Biochemist: A loop tyrosine, flanked by an isoleucine and a leucine, marks this site on a DUF3630 family protein from an unclassified Mucilaginibacter.

The target: MKSITNEIGFKEITIVDDCDFELFYLCAENLGKLLGIAYTNQVHDFDSIYWEFDFMGAMFILHYNIYLGISIYSQKGKDSSPADNKILDEIYELIKDSSIVS

The starting minibinder: SGGEELSDEEAKAKLLELREEMRDAIRKNRVKEVRKIYKQEEEVIRRASNPSFRAYMEEKNKRDYLAALKRVKERGGDEEYLLNN

Computed backbone of the complex, before any changes:
């Protein structure tokens, strides 16, 4: 698990970089319990999953991508603010030592 | 190519096959294979008859490709990988 700047130029947490969509549901359950959040605006595509959540007043996406695995990023993407990025860093610190994908 | 037009469901099925192959190429850090599969995906998308689906998939597939390519290059993926057997 690591925090990176992706190709589009915004910060994301890569939880796991090679998995199937079934691991996403386990990850989402564990993350929800750990952060005390619920998911909204749940979008399913043929090759990806996008679930939104609010944490500390900012909106994030838990994302499954068949190429890239499971990640978390600001719903604003490249328009994320420094404040949004700081909250994403807090999410990373809270989950980096957790077994959210096991 | 001037292949037959594809419905949304036909295009999704072909794209899912190619995207599984792409996942394998990304895992193995094979930059040239990643680029090759992307070109094949572009052809399938161009054959899709629904203009809204084409526009959506062109943008999504480009974003996914650029992210995948960056990841492979950052992990030490080498354009020479296939040449250095």
């Amino acid at each position: 698990m690591k925090s990176i700047t992706n190709e589009i130029g915004f910060k994301e947490i890569t939880i796991v970089d090679d998995c199937d969509f079934e691991l996403f549901y386990l990850c989402a359950e564990n993350l929800g319990k750990l952060l005390g959040i619920a998911y909204t605006n749940q979008v399913h595509d043929f090759d990806s999953i996008y679930w939104e959540f609010d944490f500390m007043g900012a909106m994030f996406i838990l994302h499954y991508n068949i190429y890239l695995g499971i990640s978390i990023y600001s719903q604003k993407g490249k328009d994320s603010s420094p404040a949004d990025n700081k909250i994403l860093d807090e999410i990373y610190e809270l989950i980096k030592d957790s077994s959210i994908v096991s | 190519s001037g292949g037959e037009e594809l419905s949304d469901e036909e295009a999704k099925a072909k794209l899912l096959e190619l995207r599984e192959e792409m996942r394998d190429a990304i895992r193995k850090n094979r930059v040239k294979e990643v680029r090759k599969i992307y070109k094949q995906e572009e052809e399938v998308i161009r054959r899709a008859s629904n203009p809204s689906f084409r526009a959506y998939m062109e943008e999504k597939n480009k974003r996914d490709y650029l992210a995948a390519l960056k990841r492979v290059k950052e992990r030490g993926g080498d354009e020479e990988y296939l040449l250095n057997n």

Structural biologist: That tyrosine is target Y67, and all three binder helices reach it. Every structure and outcome here is computed, so however believable, none is a measurement.

Biochemist: The best design so far serves as the template. What does the swap E20Q do, where helix 1 rests against target I66?

Structural biologist: The candidate is a comparable predicted binder, so the template stays. Q20 only grazes I66, and binder R23 loses its salt bridge to target D18. Removing the charge alone seems to gain nothing.

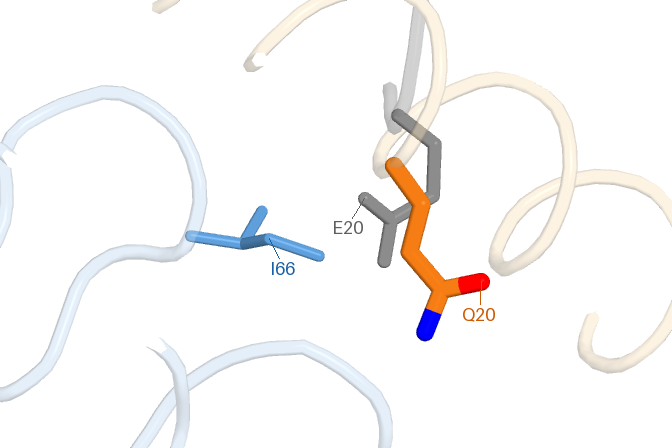
E20Q beside target I66, with the old side chain gray, the new one orange and target residues blue. In every panel, a dashed line is a polar contact in that particular model; the description keeps to bonds found in a majority of the models.

Biochemist: And K70R/R71L/L83D? In helix 3, K70 hydrogen-bonds to the target's T5 backbone, while R71 lies against target D17 and L68, bonding to the latter's backbone. L83, in a loop, has no lasting contact.

Structural biologist: This is a better predicted binder and becomes the template. R70 forms a salt bridge with target E7, L71 keeps only the L68 packing, and D83 stays clear. The bridge may help, but no swap is isolated.

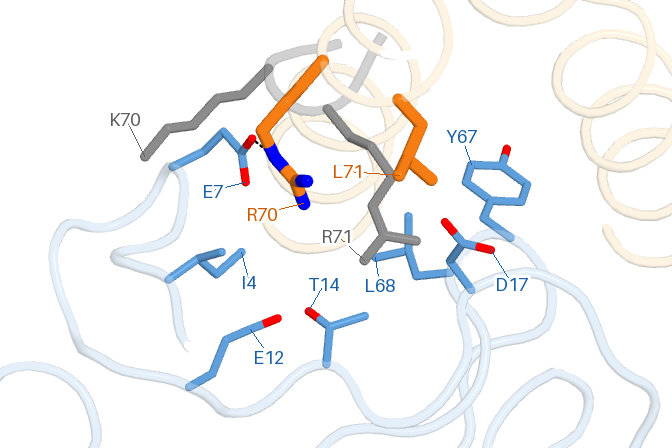
R71L and K70R with target E7, D17 and L68.

Biochemist: What about R23K/D64G/A67N? Helix 1's R23 pairs with target D18 and touches C19 and I66. On helix 3, D64 hydrogen-bonds to target N65 and meets Y67, and A67 sits against target L68.

Structural biologist: That makes a far poorer predicted binder, with no reliable placement on the target. Lysine keeps the charge but has less reach, and glycine may loosen the helix; either could contribute.

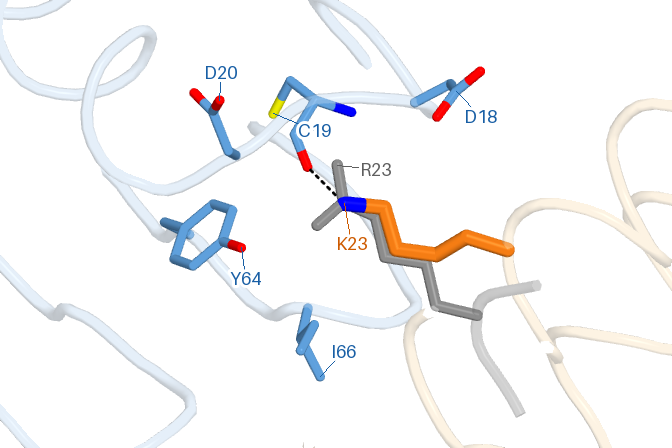
R23K near target D18, C19 and I66.

Biochemist: R19F/R23F/L66P? Besides R23, this replaces helix 1's R19, which bridges to target D47 and lies along I66 and Y67, and helix 3's L66, which touches target E7.

Structural biologist: A much poorer predicted binder results, its position uncertain. Phenylalanines cannot form salt bridges, and proline probably disrupts helix 3.

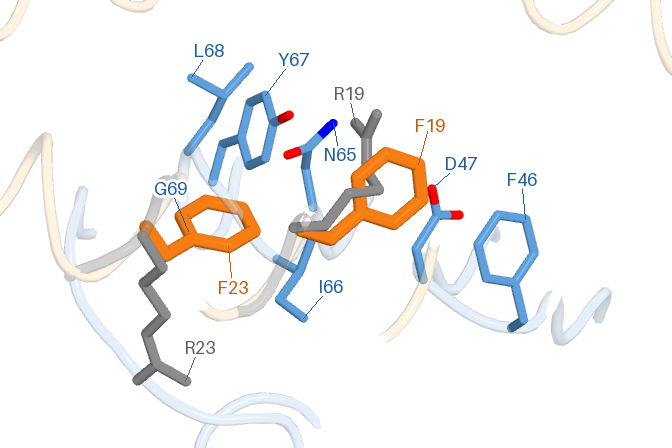
R23F and R19F, laid onto the template's pose, near target D47, I66 and Y67.

Biochemist: K12H/R23M/K60I changes R23 along with helix 1's K12, against target F46, and helix 3's K60, paired with target D47.

Structural biologist: The candidate is a far poorer predicted binder and finds no dependable pose. Shedding three positive charges plausibly suits this acidic surface badly.

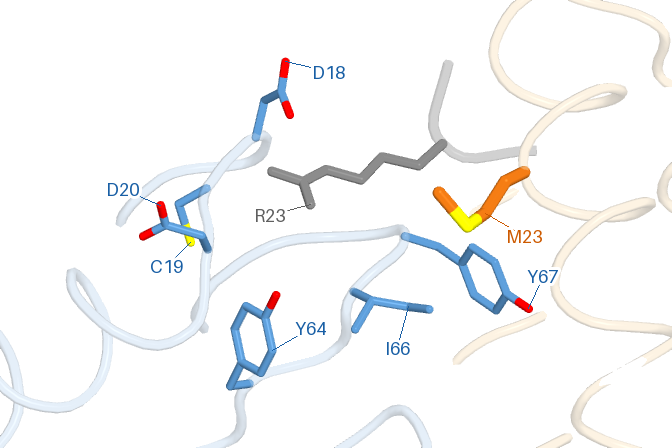
R23M near target D18, D20 and I66.

Biochemist: What of V34M/R70K/L71R? V34 in helix 2 has no stable contact, R70 pairs with target E7, and L71 touches target L68.

Structural biologist: We get a better predicted binder and a new template. K70 holds the E7 bridge, and R71 regains target D17 and the L68 backbone bond, which may help. Yet only M34 and D83 now differ from the start, and neither steadily touches the target, so contacts don't explain the overall gain.

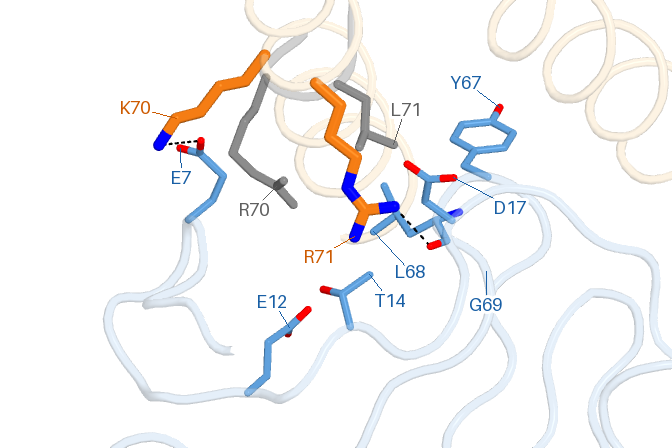
L71R and R70K with target E7, D17 and L68.

Biochemist: And E20L, at the glutamate resting on target I66?

Structural biologist: Leucine gives a better predicted binder and is carried forward. It packs against I66, while binder R23 switches its bridge from target D18 to D20, joined by binder R27. Since glutamine brought no gain, a nonpolar partner for the isoleucine seems to matter more than just losing the charge.

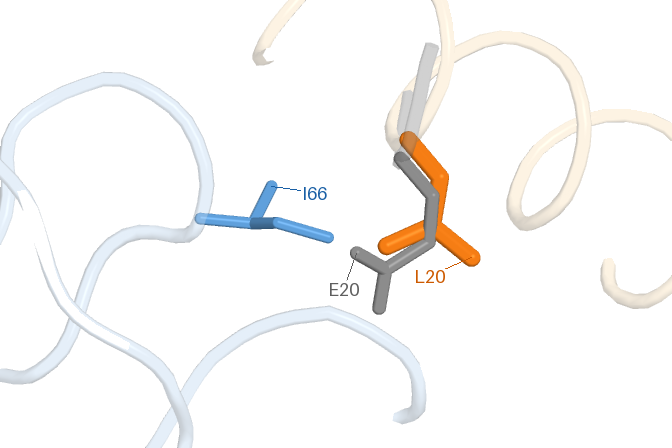
E20L beside target I66.

Biochemist: L16M/R19E/R71Q? Helix 1's L16 leans on target F46, R19 holds target D47, I66 and Y67, and R71 holds target D17 and L68.

Structural biologist: It is a much poorer predicted binder, with no trustworthy pose. A glutamate facing D47 would turn attraction into repulsion, though the other swaps may share the blame.

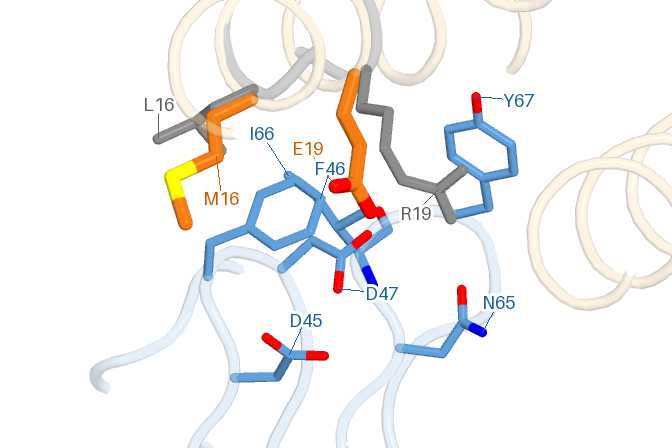
R19E and L16M, laid onto the template's pose, near target F46, D47 and Y67.

Biochemist: How does R23I fare? The arginine now bridges to target D20, hydrogen-bonds to Y64 and packs against I66.

Structural biologist: The candidate is a poorer predicted binder. I23 packs against target I66 and Y67 but makes neither polar link. Binder R27 also loses target D20, and binder L20 leaves I66. Nonpolar contact apparently cannot replace that network.

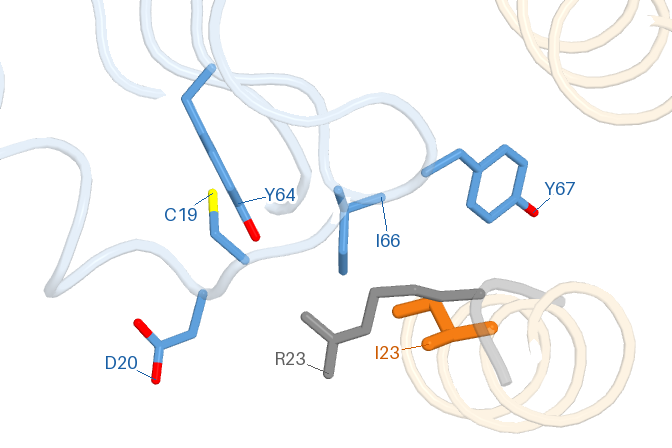
R23I with target D20, Y64, I66 and Y67.

Biochemist: And R23D, at that same partner of target D20?

Structural biologist: Aspartate makes a far poorer predicted binder. It sits near target D18, where like charges probably repel, and binder R27's bridge to D20 disappears too.

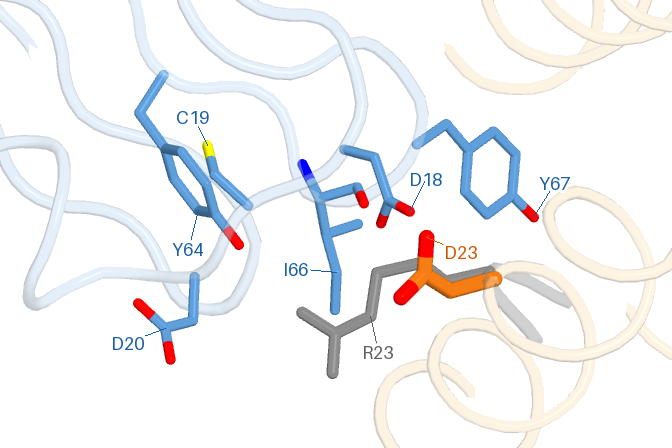
R23D near target D18 and D20.

Biochemist: What about E41R/Y65I/A67S? Helix 2's E41 hydrogen-bonds to target Y67, helix 3's Y65 brushes that ring, and A67 touches target L68.

Structural biologist: This one is a much poorer predicted binder, and its placement is unresolved. Arginine cannot accept a hydrogen bond as glutamate does, which is one possible cause among three swaps.

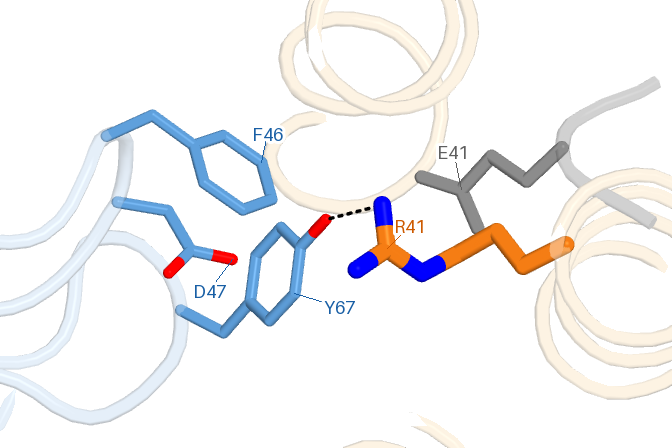
E41R near target F46, D47 and Y67.

Biochemist: R23N puts an amide where arginine reaches target D20, Y64 and I66. What happens?

Structural biologist: A far poorer predicted binder emerges. N23 only skims target I66 and Y67, and both bridges to D20 go. Asparagine seems to offer neither arginine's charge and reach nor isoleucine's packing.

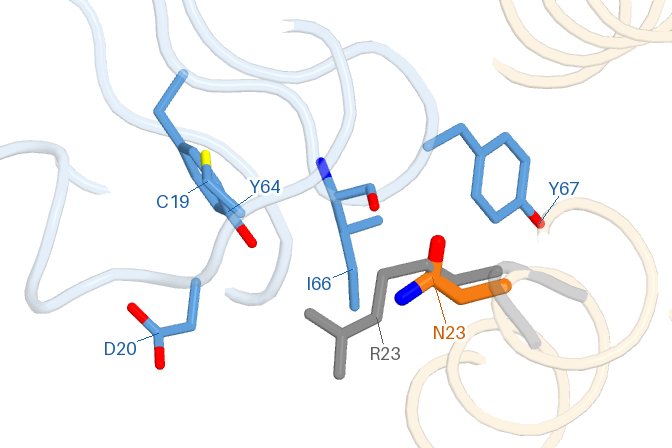
R23N with target D20, Y64 and I66.

Biochemist: R23L/K70L/R75K? Alongside R23, that changes K70, paired with target E7, and helix 3's R75, which grazes target D17.

Structural biologist: Together they give a much poorer predicted binder. All three new side chains make only glancing contact, and the bridges to target D20 and E7 vanish, a likely cost.

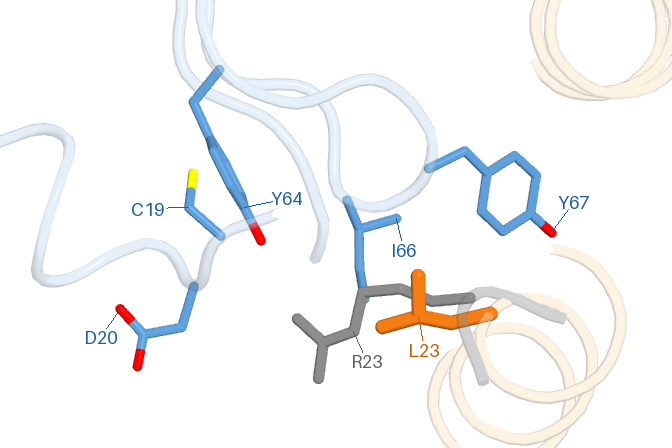
R23L with target D20, I66 and Y67.

Biochemist: What does E41M do, given the glutamate's hydrogen bond to target Y67?

Structural biologist: With methionine, the design is a poorer predicted binder. M41 hardly meets Y67, suggesting that the tyrosine wants a polar partner here.

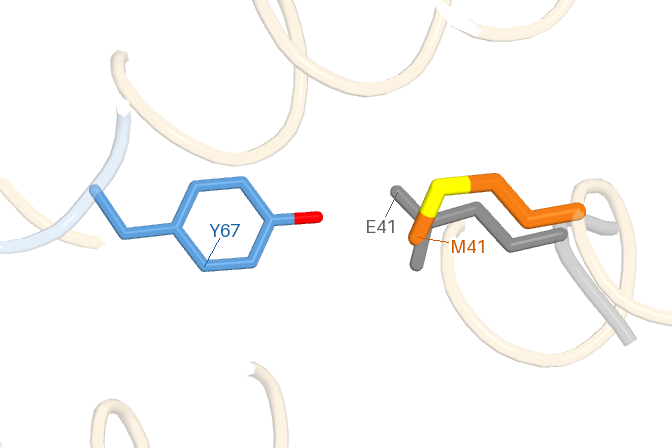
E41M beside target Y67.

Biochemist: And K12F, where the lysine lies against target F46?

Structural biologist: It is a far poorer predicted binder. The two rings scarcely meet. Lysine's flexible chain may fit better, or its charge may help, but the contacts don't account for so large a drop.

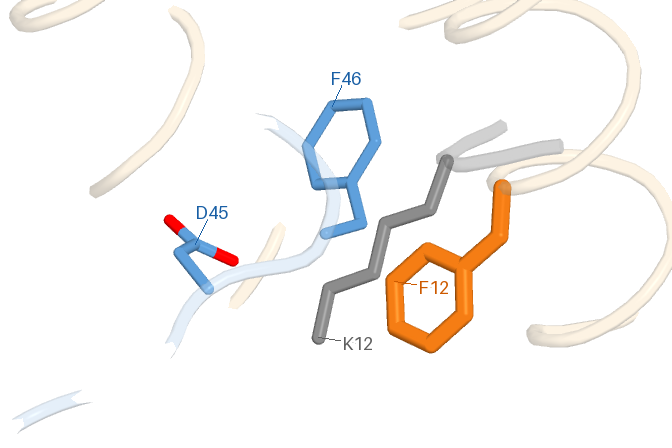
K12F near target D45 and F46.

Biochemist: K39R/K62Q/K73F replaces lysines in helices 2 and 3, none in steady contact with the target.

Structural biologist: The candidate is about as good a predicted binder, and the template stands. The new residues also stay off the target, probably explaining the tolerance, although binder A68 slips from target Y67.

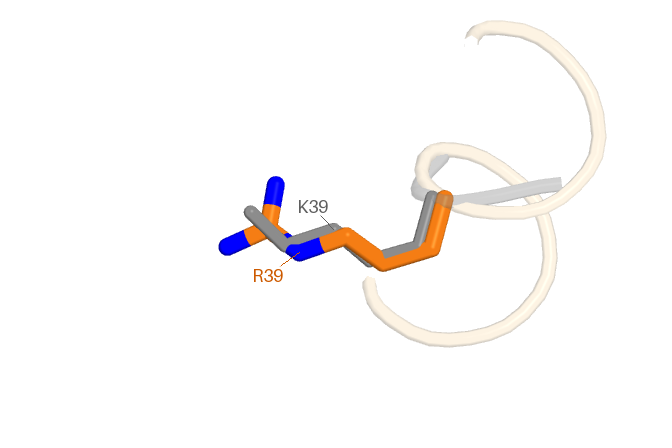
K39R, with no target residue close enough to draw.

Biochemist: K12D/R19Y/D64H? K12 touches target F46, R19 bonds to target D47 and Y67, and D64 meets target N65 and Y67.

Structural biologist: That is a much poorer predicted binder. The new residues keep their packing, and H64 still bonds to N65, but Y19 makes neither of arginine's polar links, and binder L15 and M57 leave target F46. Those losses plausibly add up.

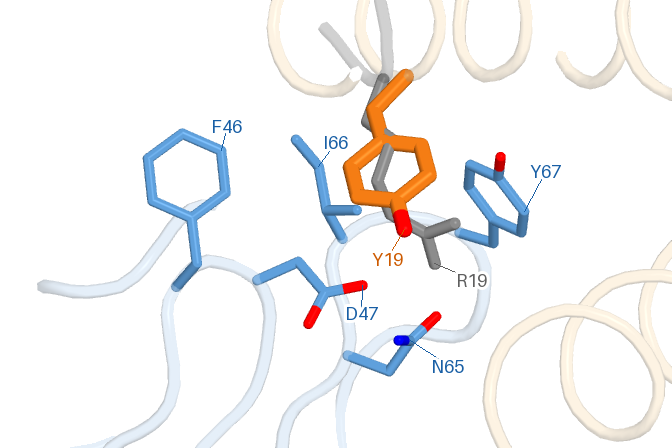
R19Y with target D47, I66 and Y67.

Biochemist: And K12I/L16G/R23M? K12 and L16 cover target F46, while R23 holds target D20, Y64 and I66.

Structural biologist: The result is a far poorer predicted binder. I12 still meets F46, but G16 hardly does. M23 packs against target I66 and Y67, while both bridges to D20 are lost. Thinner cover and missing charges probably both count.

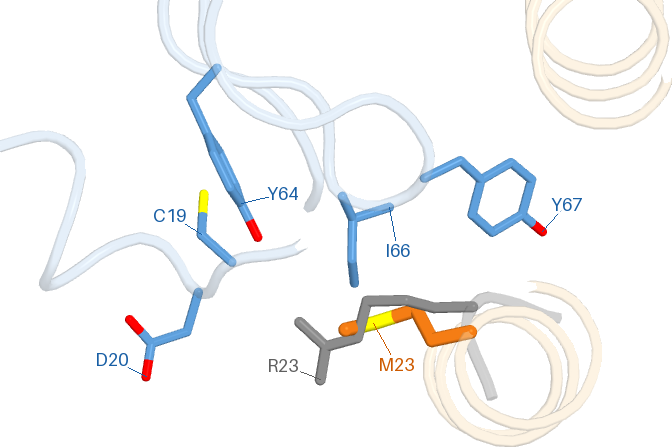
R23M with target D20, Y64, I66 and Y67.

Biochemist: Which design comes out best overall?

Structural biologist: The template carrying E20L/V34M/L83D, a far better predicted binder than the start, with a confidently modelled interface.

Its sequence: SGGEELSDEEAKAKLLELRLEMRDAIRKNRVKEMRKIYKQEEEVIRRASNPSFRAYMEEKNKRDYLAALKRVKERGGDEEYLDNN

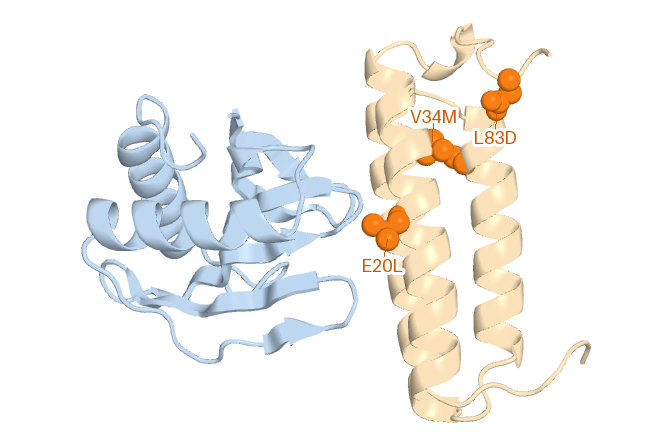
The final complex, target pale blue and binder pale orange, with side chains that differ from the start as orange spheres.

Biochemist: So what does this target want from a binder?

Structural biologist: The predictions favor nonpolar packing bordered by long, positive side chains. Target I66 suits leucine at binder position 20. Target Y67 takes packing from binder M22 and I26 and hydrogen bonds from E41 and R19. Binder K12, L15, L16 and M57 cover target F46.

Among the target's acids, D20 pairs with binder R23 and R27, D47 with R19 and K60, and E7 with K70, while binder R71 meets target D17 and L68. Single swaps support keeping R23, K12 and E41; the case for R19 and K60 rests on combined swaps. The predictions argue against acidic or neutral replacements at binder position 23, phenylalanine at 12, and giving up the hydrogen-bond acceptor at 41.